Designing a small protein to bind Cmr5

A binder for this site on Cmr5, a CRISPR type III-B/RAMP module-associated protein from Thermotogota, faces a mixed surface. Helices bearing leucines and tyrosines lie beside charged lysines and a short strand with exposed backbone. The chemical problem is to cover the greasy parts while leaving the polar groups with partners or access to water. All structures and binding effects here are model predictions, not experimental findings.

Target sequence: MPTSLELAQWAKKRVNINQDKGTEYKQLVKGLGAMIIQNGLLGTLLYLKAKSKPHHLAVMEDIFEFLKSKGVPNPQNLQFSEEKYLRLTSEVLEMNKWLRRYADILIESKDEGGRDDKRRRVQ

Starting sequence of the 85-residue binder: DVRYVVMILFRRNDDGTLTFRRLEAVPLNADGTATFNIPDDGKPYYAEIFSIVVGDDGDNDDVFTPEQLAELKAGAKEILAVINQ

This is the structural model for those sequences.
Amino acid sequence: MPTSLELAQWAKKRVNINQDKGTEYKQLVKGLGAMIIQNGLLGTLLYLKAKSKPHHLAVMEDIFEFLKSKGVPNPQNLQFSEEKYLRLTSEVLEMNKWLRRYADILIESKDEGGRDDKRRRVQ
Amino acid sequence: DVRYVVMILFRRNDDGTLTFRRLEAVPLNADGTATFNIPDDGKPYYAEIFSIVVGDDGDNDDVFTPEQLAELKAGAKEILAVINQ
């Protein structure tokens, strides 16, 4: 596990890379923690891949780049440690706190366009 | 729009590892239940369960189209390979 300073510097770099994704990236990383808690790390990654807009793919790449520091992908093995998976989920949640923090700092929201524009009511 | 329940099913192995088996998504019944078929072979399984909304508005981040649901199902093995590393 990198130190908090190392994780912060890494997260700032990712947000700088994704700065052109604008408000959509910012809003996605702000909600990402709740999504991971509700849907799990796997469910969240599957969501991002399935929606596939540029900001979804950017956040998916952020998570994949973070996970690379934990090991190299092995495409032939779909058997994995339950303990490692749960630990990685917690580590991604911690990393996302820094992505969220730097997105707030580095990506300006559109004040006039930030209101809720929902025409659909789902229950 | 229709709420679906998604199950990601794993075989729990004797050595503490999980092996991916399949992803299923079924529409939520009117009574708020969903039914999944788990192998009845006496062996342990692990499942993660969540819900999504399926509809026609794929630009809505809260809604999956049927095509996006198919992409979710198709991507499960690829994503698991990355996480396992």

Each step mutates the binder and compares the result with the baseline, the best design so far.

The first step changes Gln85 to Asn at the binder's tip, where the glutamine only brushes target Lys70, Gly71, Val72 and Lys84. Carrying this mutation, the design is predicted to bind no differently from the baseline. Asn85 rests against target Pro73, apparently too peripheral a contact to matter.

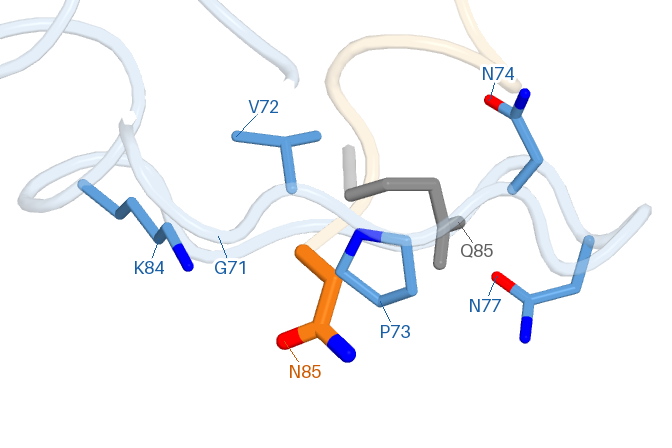
Gln85 to Asn near target Pro73 and Asn74, with the old side chain gray, the new one orange and target residues blue. These views use one predicted model apiece and draw its polar contacts as dashes; only those that persist from model to model count as bonds in the text.

Step two changes Ile83 to Tyr in the binder's helix, where the isoleucine packs against target Leu42, Leu45 and Tyr85. With tyrosine, the modelled binder appears to hold the target just as tightly. Tyr83 finds no lasting partner, and the contacts do not explain why that costs nothing.

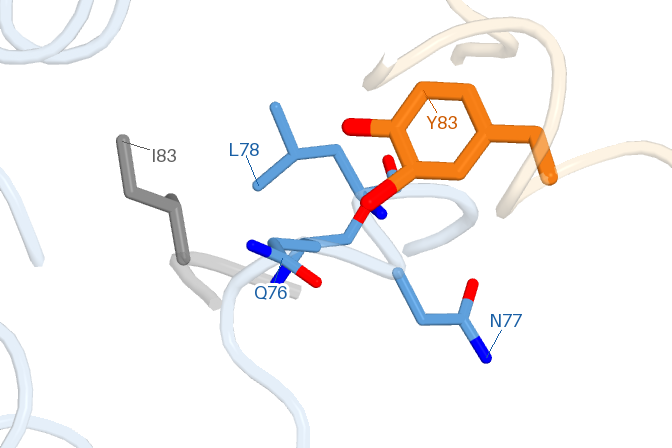
Ile83 to Tyr near target Gln76, Asn77 and Leu78, with the old binder overlaid on the new pose.

Next comes Gly16 to Arg, in the binder's second strand, where the glycine makes a backbone hydrogen bond with target Glu82. This is expected to make binding neither tighter nor looser. Arg16 keeps the bond, which makes sense for an interaction between main-chain atoms.

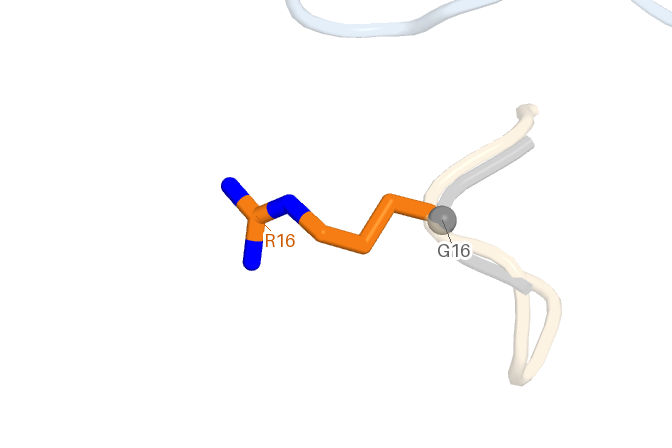
Gly16 to Arg, with no target residue close enough to draw.

Step four pairs Glu78 to Gln with Ala81 to His in the helix. The glutamate forms a salt bridge with target Lys49, and the alanine grazes target Pro73 and Leu78. Together the mutations do not alter predicted affinity. The bridge disappears while His81 leans on target Leu78, so either these effects cancel or both are small.

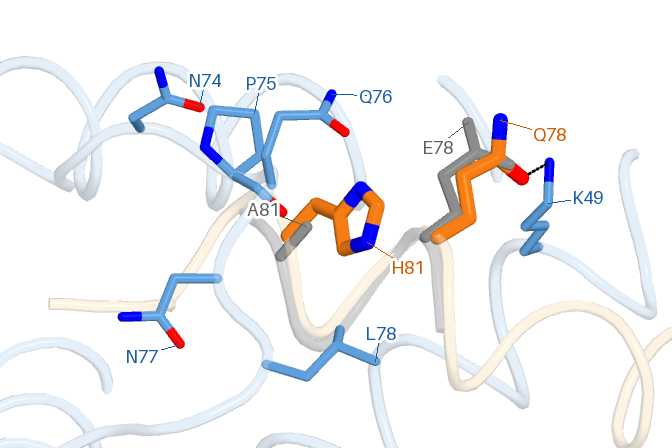
Glu78 to Gln and Ala81 to His, with target Lys49, Pro75 and Leu78.

Step five changes Val82 to Ile, lengthening a helix residue that touches target Phe64. The variant's computed affinity is about the same as the baseline's. Ile82 leaves that ring and only skims target Gln76, suggesting that the original contact contributes little.

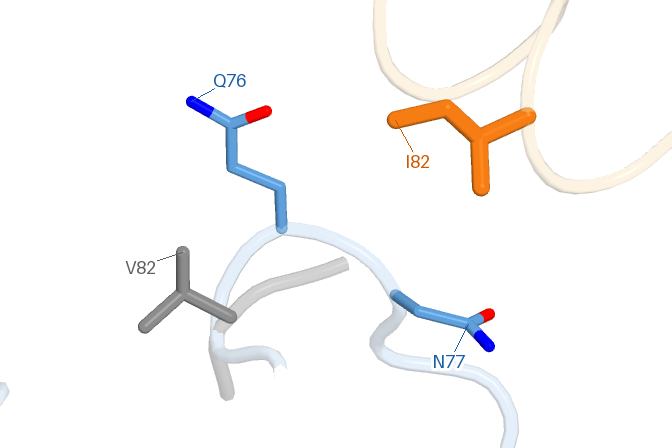
Val82 to Ile near target Gln76 and Asn77, with the old binder overlaid on the new pose.

Ala76 to Phe replaces a small helix residue that just reaches target Leu46. Carrying the ring, the binder is predicted to be no stronger or weaker. Phe76 packs against that leucine, but binder Ile79 loses touch with target Lys49, so one contact may simply offset another.

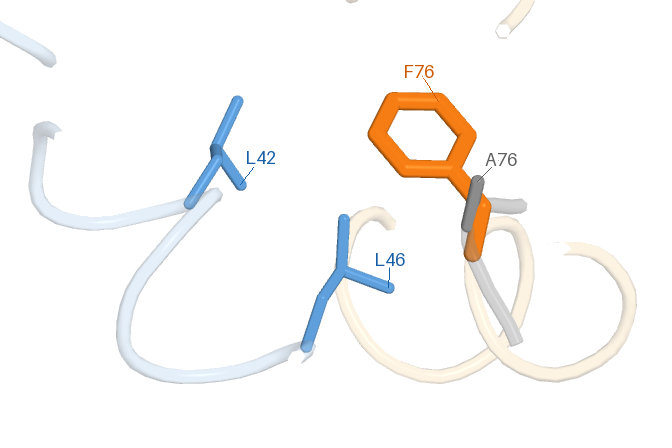
Ala76 to Phe beside target Leu42 and Leu46.

Step seven changes Asp61 to Met in a binder loop. The aspartate hydrogen-bonds to target His56 and, through its backbone, to target Tyr47. With methionine, the binder is predicted to bind less tightly. Met61 keeps the backbone bond and reaches target Met35, but the histidine bond is gone, as is the more distant bond from binder Gly16 to target Glu82. A greasy side chain is probably a poor substitute for a carboxylate beside histidine. The starting design remains the baseline.

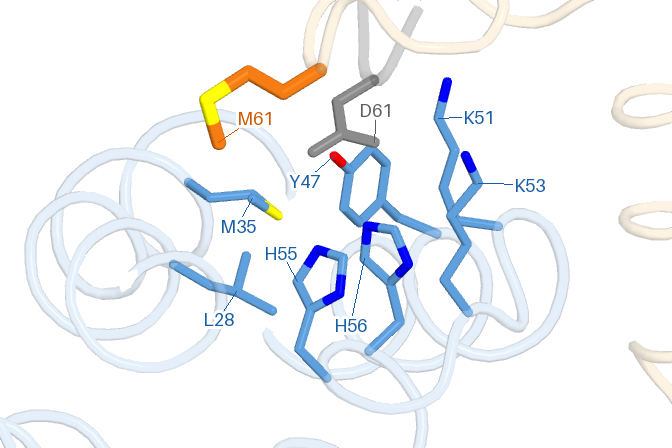
Asp61 to Met among target Met35, Tyr47, His55 and His56.

Step eight combines Ile52 to Val, in the third strand, with Lys73 to Leu, in the helix. Neither original residue has steady contact with the target. The pair is expected to make a tighter binder, and this design becomes the baseline. The new residues also stay off the target, but binder Phe20 gains contact with target Leu78, binder Leu23 with target Leu46, and binder Asp61 hydrogen-bonds to target His55. The effect may be indirect, through how the binder's fold settles, and neither mutation can be credited alone.

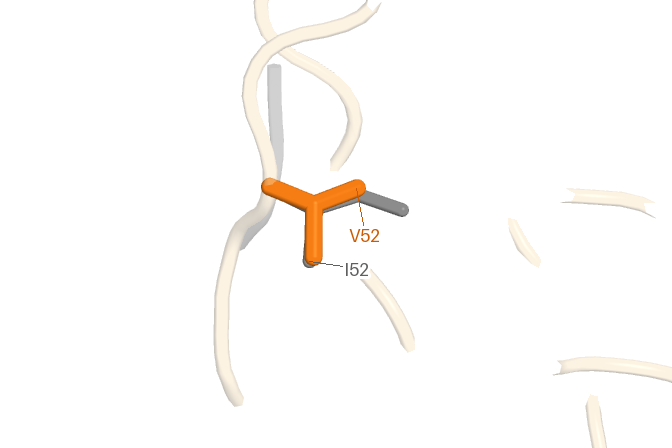
Ile52 to Val, with no target residue near enough to show.

Step nine makes Glu48 to Ala and Gln68 to Arg. The glutamate, on the third strand, packs against and hydrogen-bonds to target Tyr85, while the helix glutamine does the same with target Lys51. The combination sharply decreases predicted affinity. Ala48 reaches nothing, Arg68 only grazes target Ala50 and Ser52, and the binder's loop loses bonds from Gly58 to target Lys51 and from Asp61 to target His55. Placing a positive charge near a lysine may be unfavorable, though the two mutations cannot be separated.

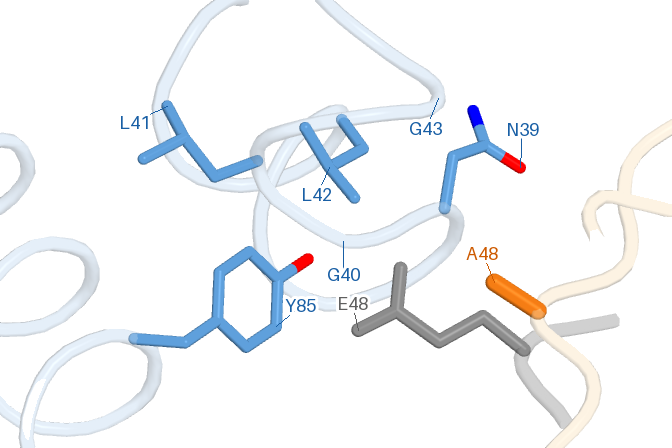
Glu48 to Ala, with target Asn39, Leu42 and Tyr85.

Tyr46 to Phe removes a hydroxyl from a third-strand residue that lightly touches target Glu82 and Leu86. Computed affinity seems to match the baseline's. Phe46 still only skims the glutamate, so the hydroxyl probably does little for the interface.

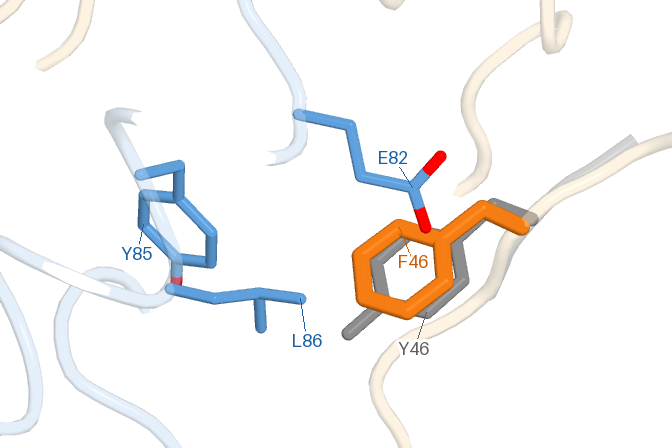
Tyr46 to Phe near target Glu82, Tyr85 and Leu86.

Step eleven changes Leu72 to Lys, at a helix position that packs against target Leu46. Carrying lysine, the design is predicted to be a much weaker binder. Lys72 lies against target Ala50 instead, and binder Leu23 also loses target Leu46, although binder Ile79 now reaches it. The likely problem is a charged group at a hydrophobic patch, where it must give up water with little in return.

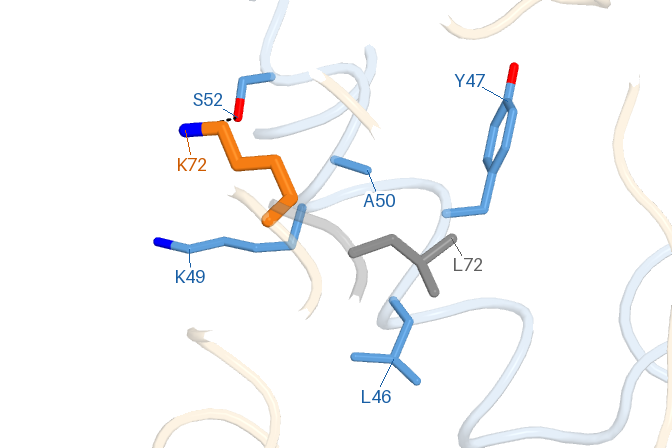
Leu72 to Lys, with target Leu46, Tyr47 and Ala50.

Step twelve joins Phe50 to Leu with Ile83 to Trp. The phenylalanine, on the third strand, lies against target Asn39 and Gly43, and the isoleucine against target Leu42 and Leu45. With both mutations, the modelled binder appears to bind just as tightly. Leu50 keeps the same partners, while Trp83 spreads across target Leu41, Leu45, Leu67, Pro75 and Tyr85. Taken with the earlier tyrosine, this suggests that position 83 tolerates bulk without clearly rewarding it.

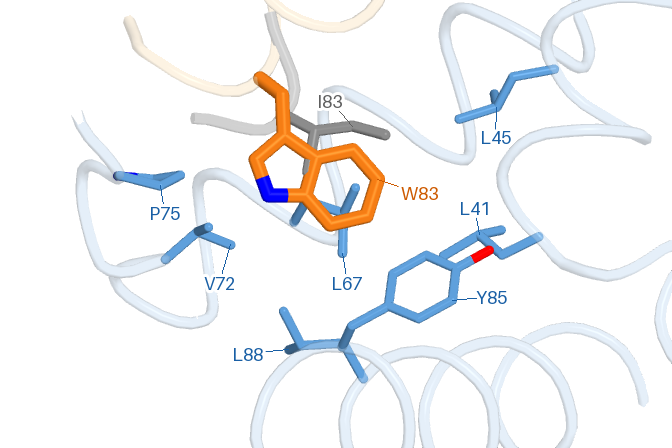
Ile83 to Trp among target Leu41, Leu45, Leu67, Pro75 and Tyr85.

Asn84 to Ser shortens a residue at the helix end that rests on target Phe80. It is expected to leave binding neither tighter nor looser. Ser84 keeps that contact and hydrogen-bonds to the backbone of target Asn77, so another small polar residue seems able to do the job.

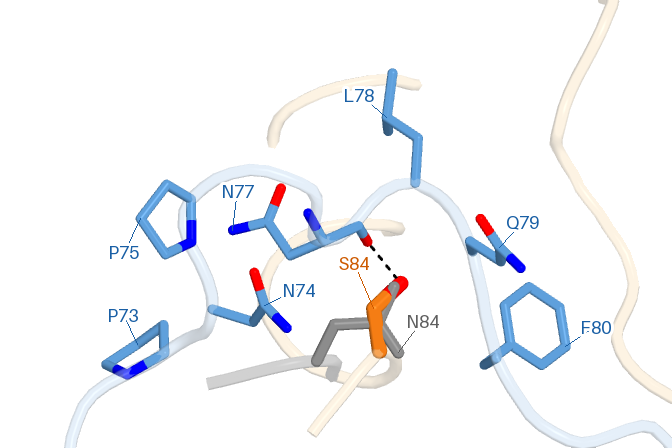
Asn84 to Ser near target Asn77, Gln79 and Phe80.

Step fourteen makes Phe64 to Gln and Asn84 to Leu. The binder's loop phenylalanine packs against target Tyr47, Ala50 and Lys51, and the asparagine against target Phe80. These changes greatly decrease predicted affinity. No reliable bound arrangement emerges, so the new contacts are unknown. Losing the ring that covers target Tyr47 is a plausible cause, but the leucine could also be responsible.

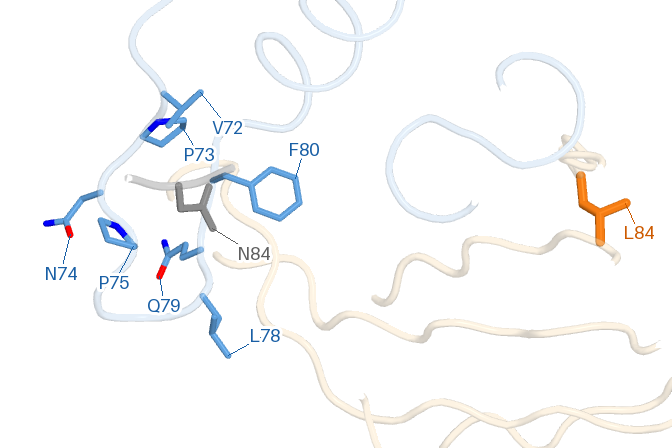
Asn84 to Leu near target Pro75, Gln79 and Phe80, with the variant overlaid on the earlier design's pose.

Step fifteen changes Leu80 to Ile and Ala81 to Lys in the helix. The leucine contacts target Leu42 and Phe80, and the alanine just reaches target Pro75. Computed affinity is about the same as the baseline's. Ile80 preserves both hydrophobic contacts, and Lys81 lies along target Asn77, where its charge can probably stay in water.

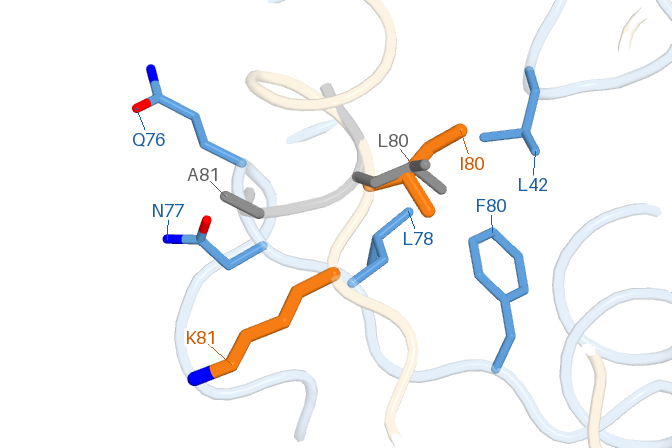
Leu80 to Ile and Ala81 to Lys, with target Leu42, Asn77 and Phe80.

Step sixteen makes Asp59 to Glu and Asn60 to Asp, in loop residues whose backbones hydrogen-bond to target Lys53 and Lys51, respectively. Carrying both, the design is predicted to bind no differently. The backbone bonds persist, and Glu59 adds a salt bridge to target Lys53. Exposed charge pairs often yield little, since water already satisfies both partners.

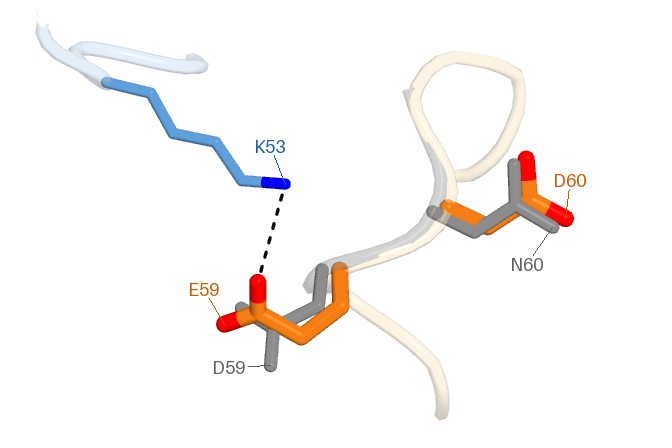
Asp59 to Glu and Asn60 to Asp beside target Lys53.

Thr17 to Val alters a second-strand residue that hydrogen-bonds to target Gln79 and packs against it and target Phe80. With valine, the modelled binder appears to hold on just as tightly. Val17 still touches the glutamine without the hydrogen bond. Its similar shape probably preserves the strand's fit.

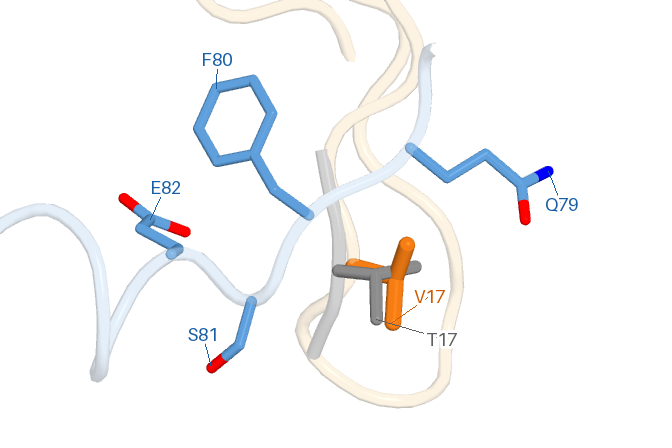
Thr17 to Val alongside target Gln79, Phe80 and Ser81.

Step eighteen changes Leu72 to Phe, at the helix position resting on target Leu46. This is expected to make a far tighter binder, and it becomes the baseline. Phe72 covers both target Leu46 and Tyr47, while binder Ala81 gains contact with target Pro73 and Asn74, and binder Ile83 with target Leu67. The broad nonpolar ring probably fills this patch better than leucine, without the burial penalty of lysine. Binder Glu48 loses its contacts with target Tyr85, suggesting that they are dispensable here.

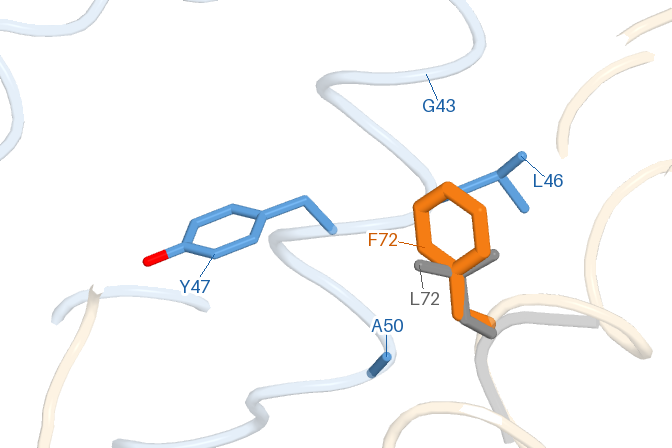
Leu72 to Phe with target Gly43, Leu46, Tyr47 and Ala50.

This design is the best overall. It carries Ile52 to Val, Lys73 to Leu and Leu72 to Phe, and is predicted to bind far better than the start, with a confidently modelled interface.

Final sequence: DVRYVVMILFRRNDDGTLTFRRLEAVPLNADGTATFNIPDDGKPYYAEIFSVVVGDDGDNDDVFTPEQLAEFLAGAKEILAVINQ

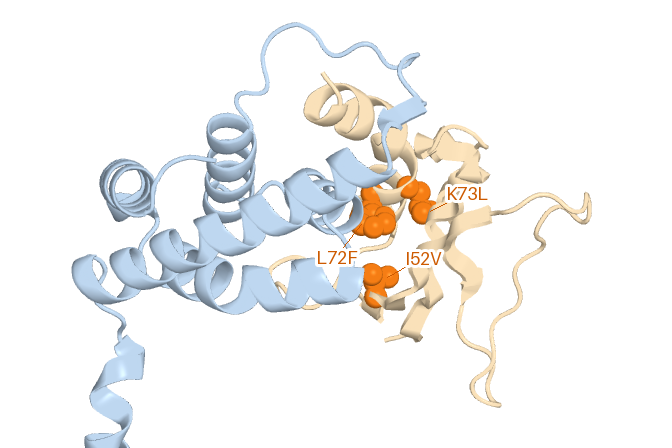
The final complex, with the target pale blue, the binder pale orange and side chains that differ from the start as orange spheres.

The predictions favor, most clearly, an aromatic residue at binder position 72 to cover target Leu46 and Tyr47, and they disfavor lysine there. In the neighboring loop they favor Asp61, which hydrogen-bonds to target His55 and His56, over methionine. Binder Phe64 and Gln68, which meet target Tyr47 and Lys51, are worth keeping, although each was changed only alongside another mutation. Val52 and Leu73 are favored as a pair, away from direct contact.

The rest of the modelled interface rests on backbone bonds from binder Gly16, Leu18 and Phe20 to target Glu82, Phe80 and Leu78, and on nonpolar binder residues such as Ile8, Phe10, Ile79 and Leu80 covering target Leu42, Leu45 and Phe80. The end of the binder's helix accepts varied side chains, and neither extra bulk there nor an added salt bridge in the loop brings a predicted gain. What this target appears to want is close nonpolar cover over Leu46 and Tyr47, with polar partners kept for the lysine and histidines beside them.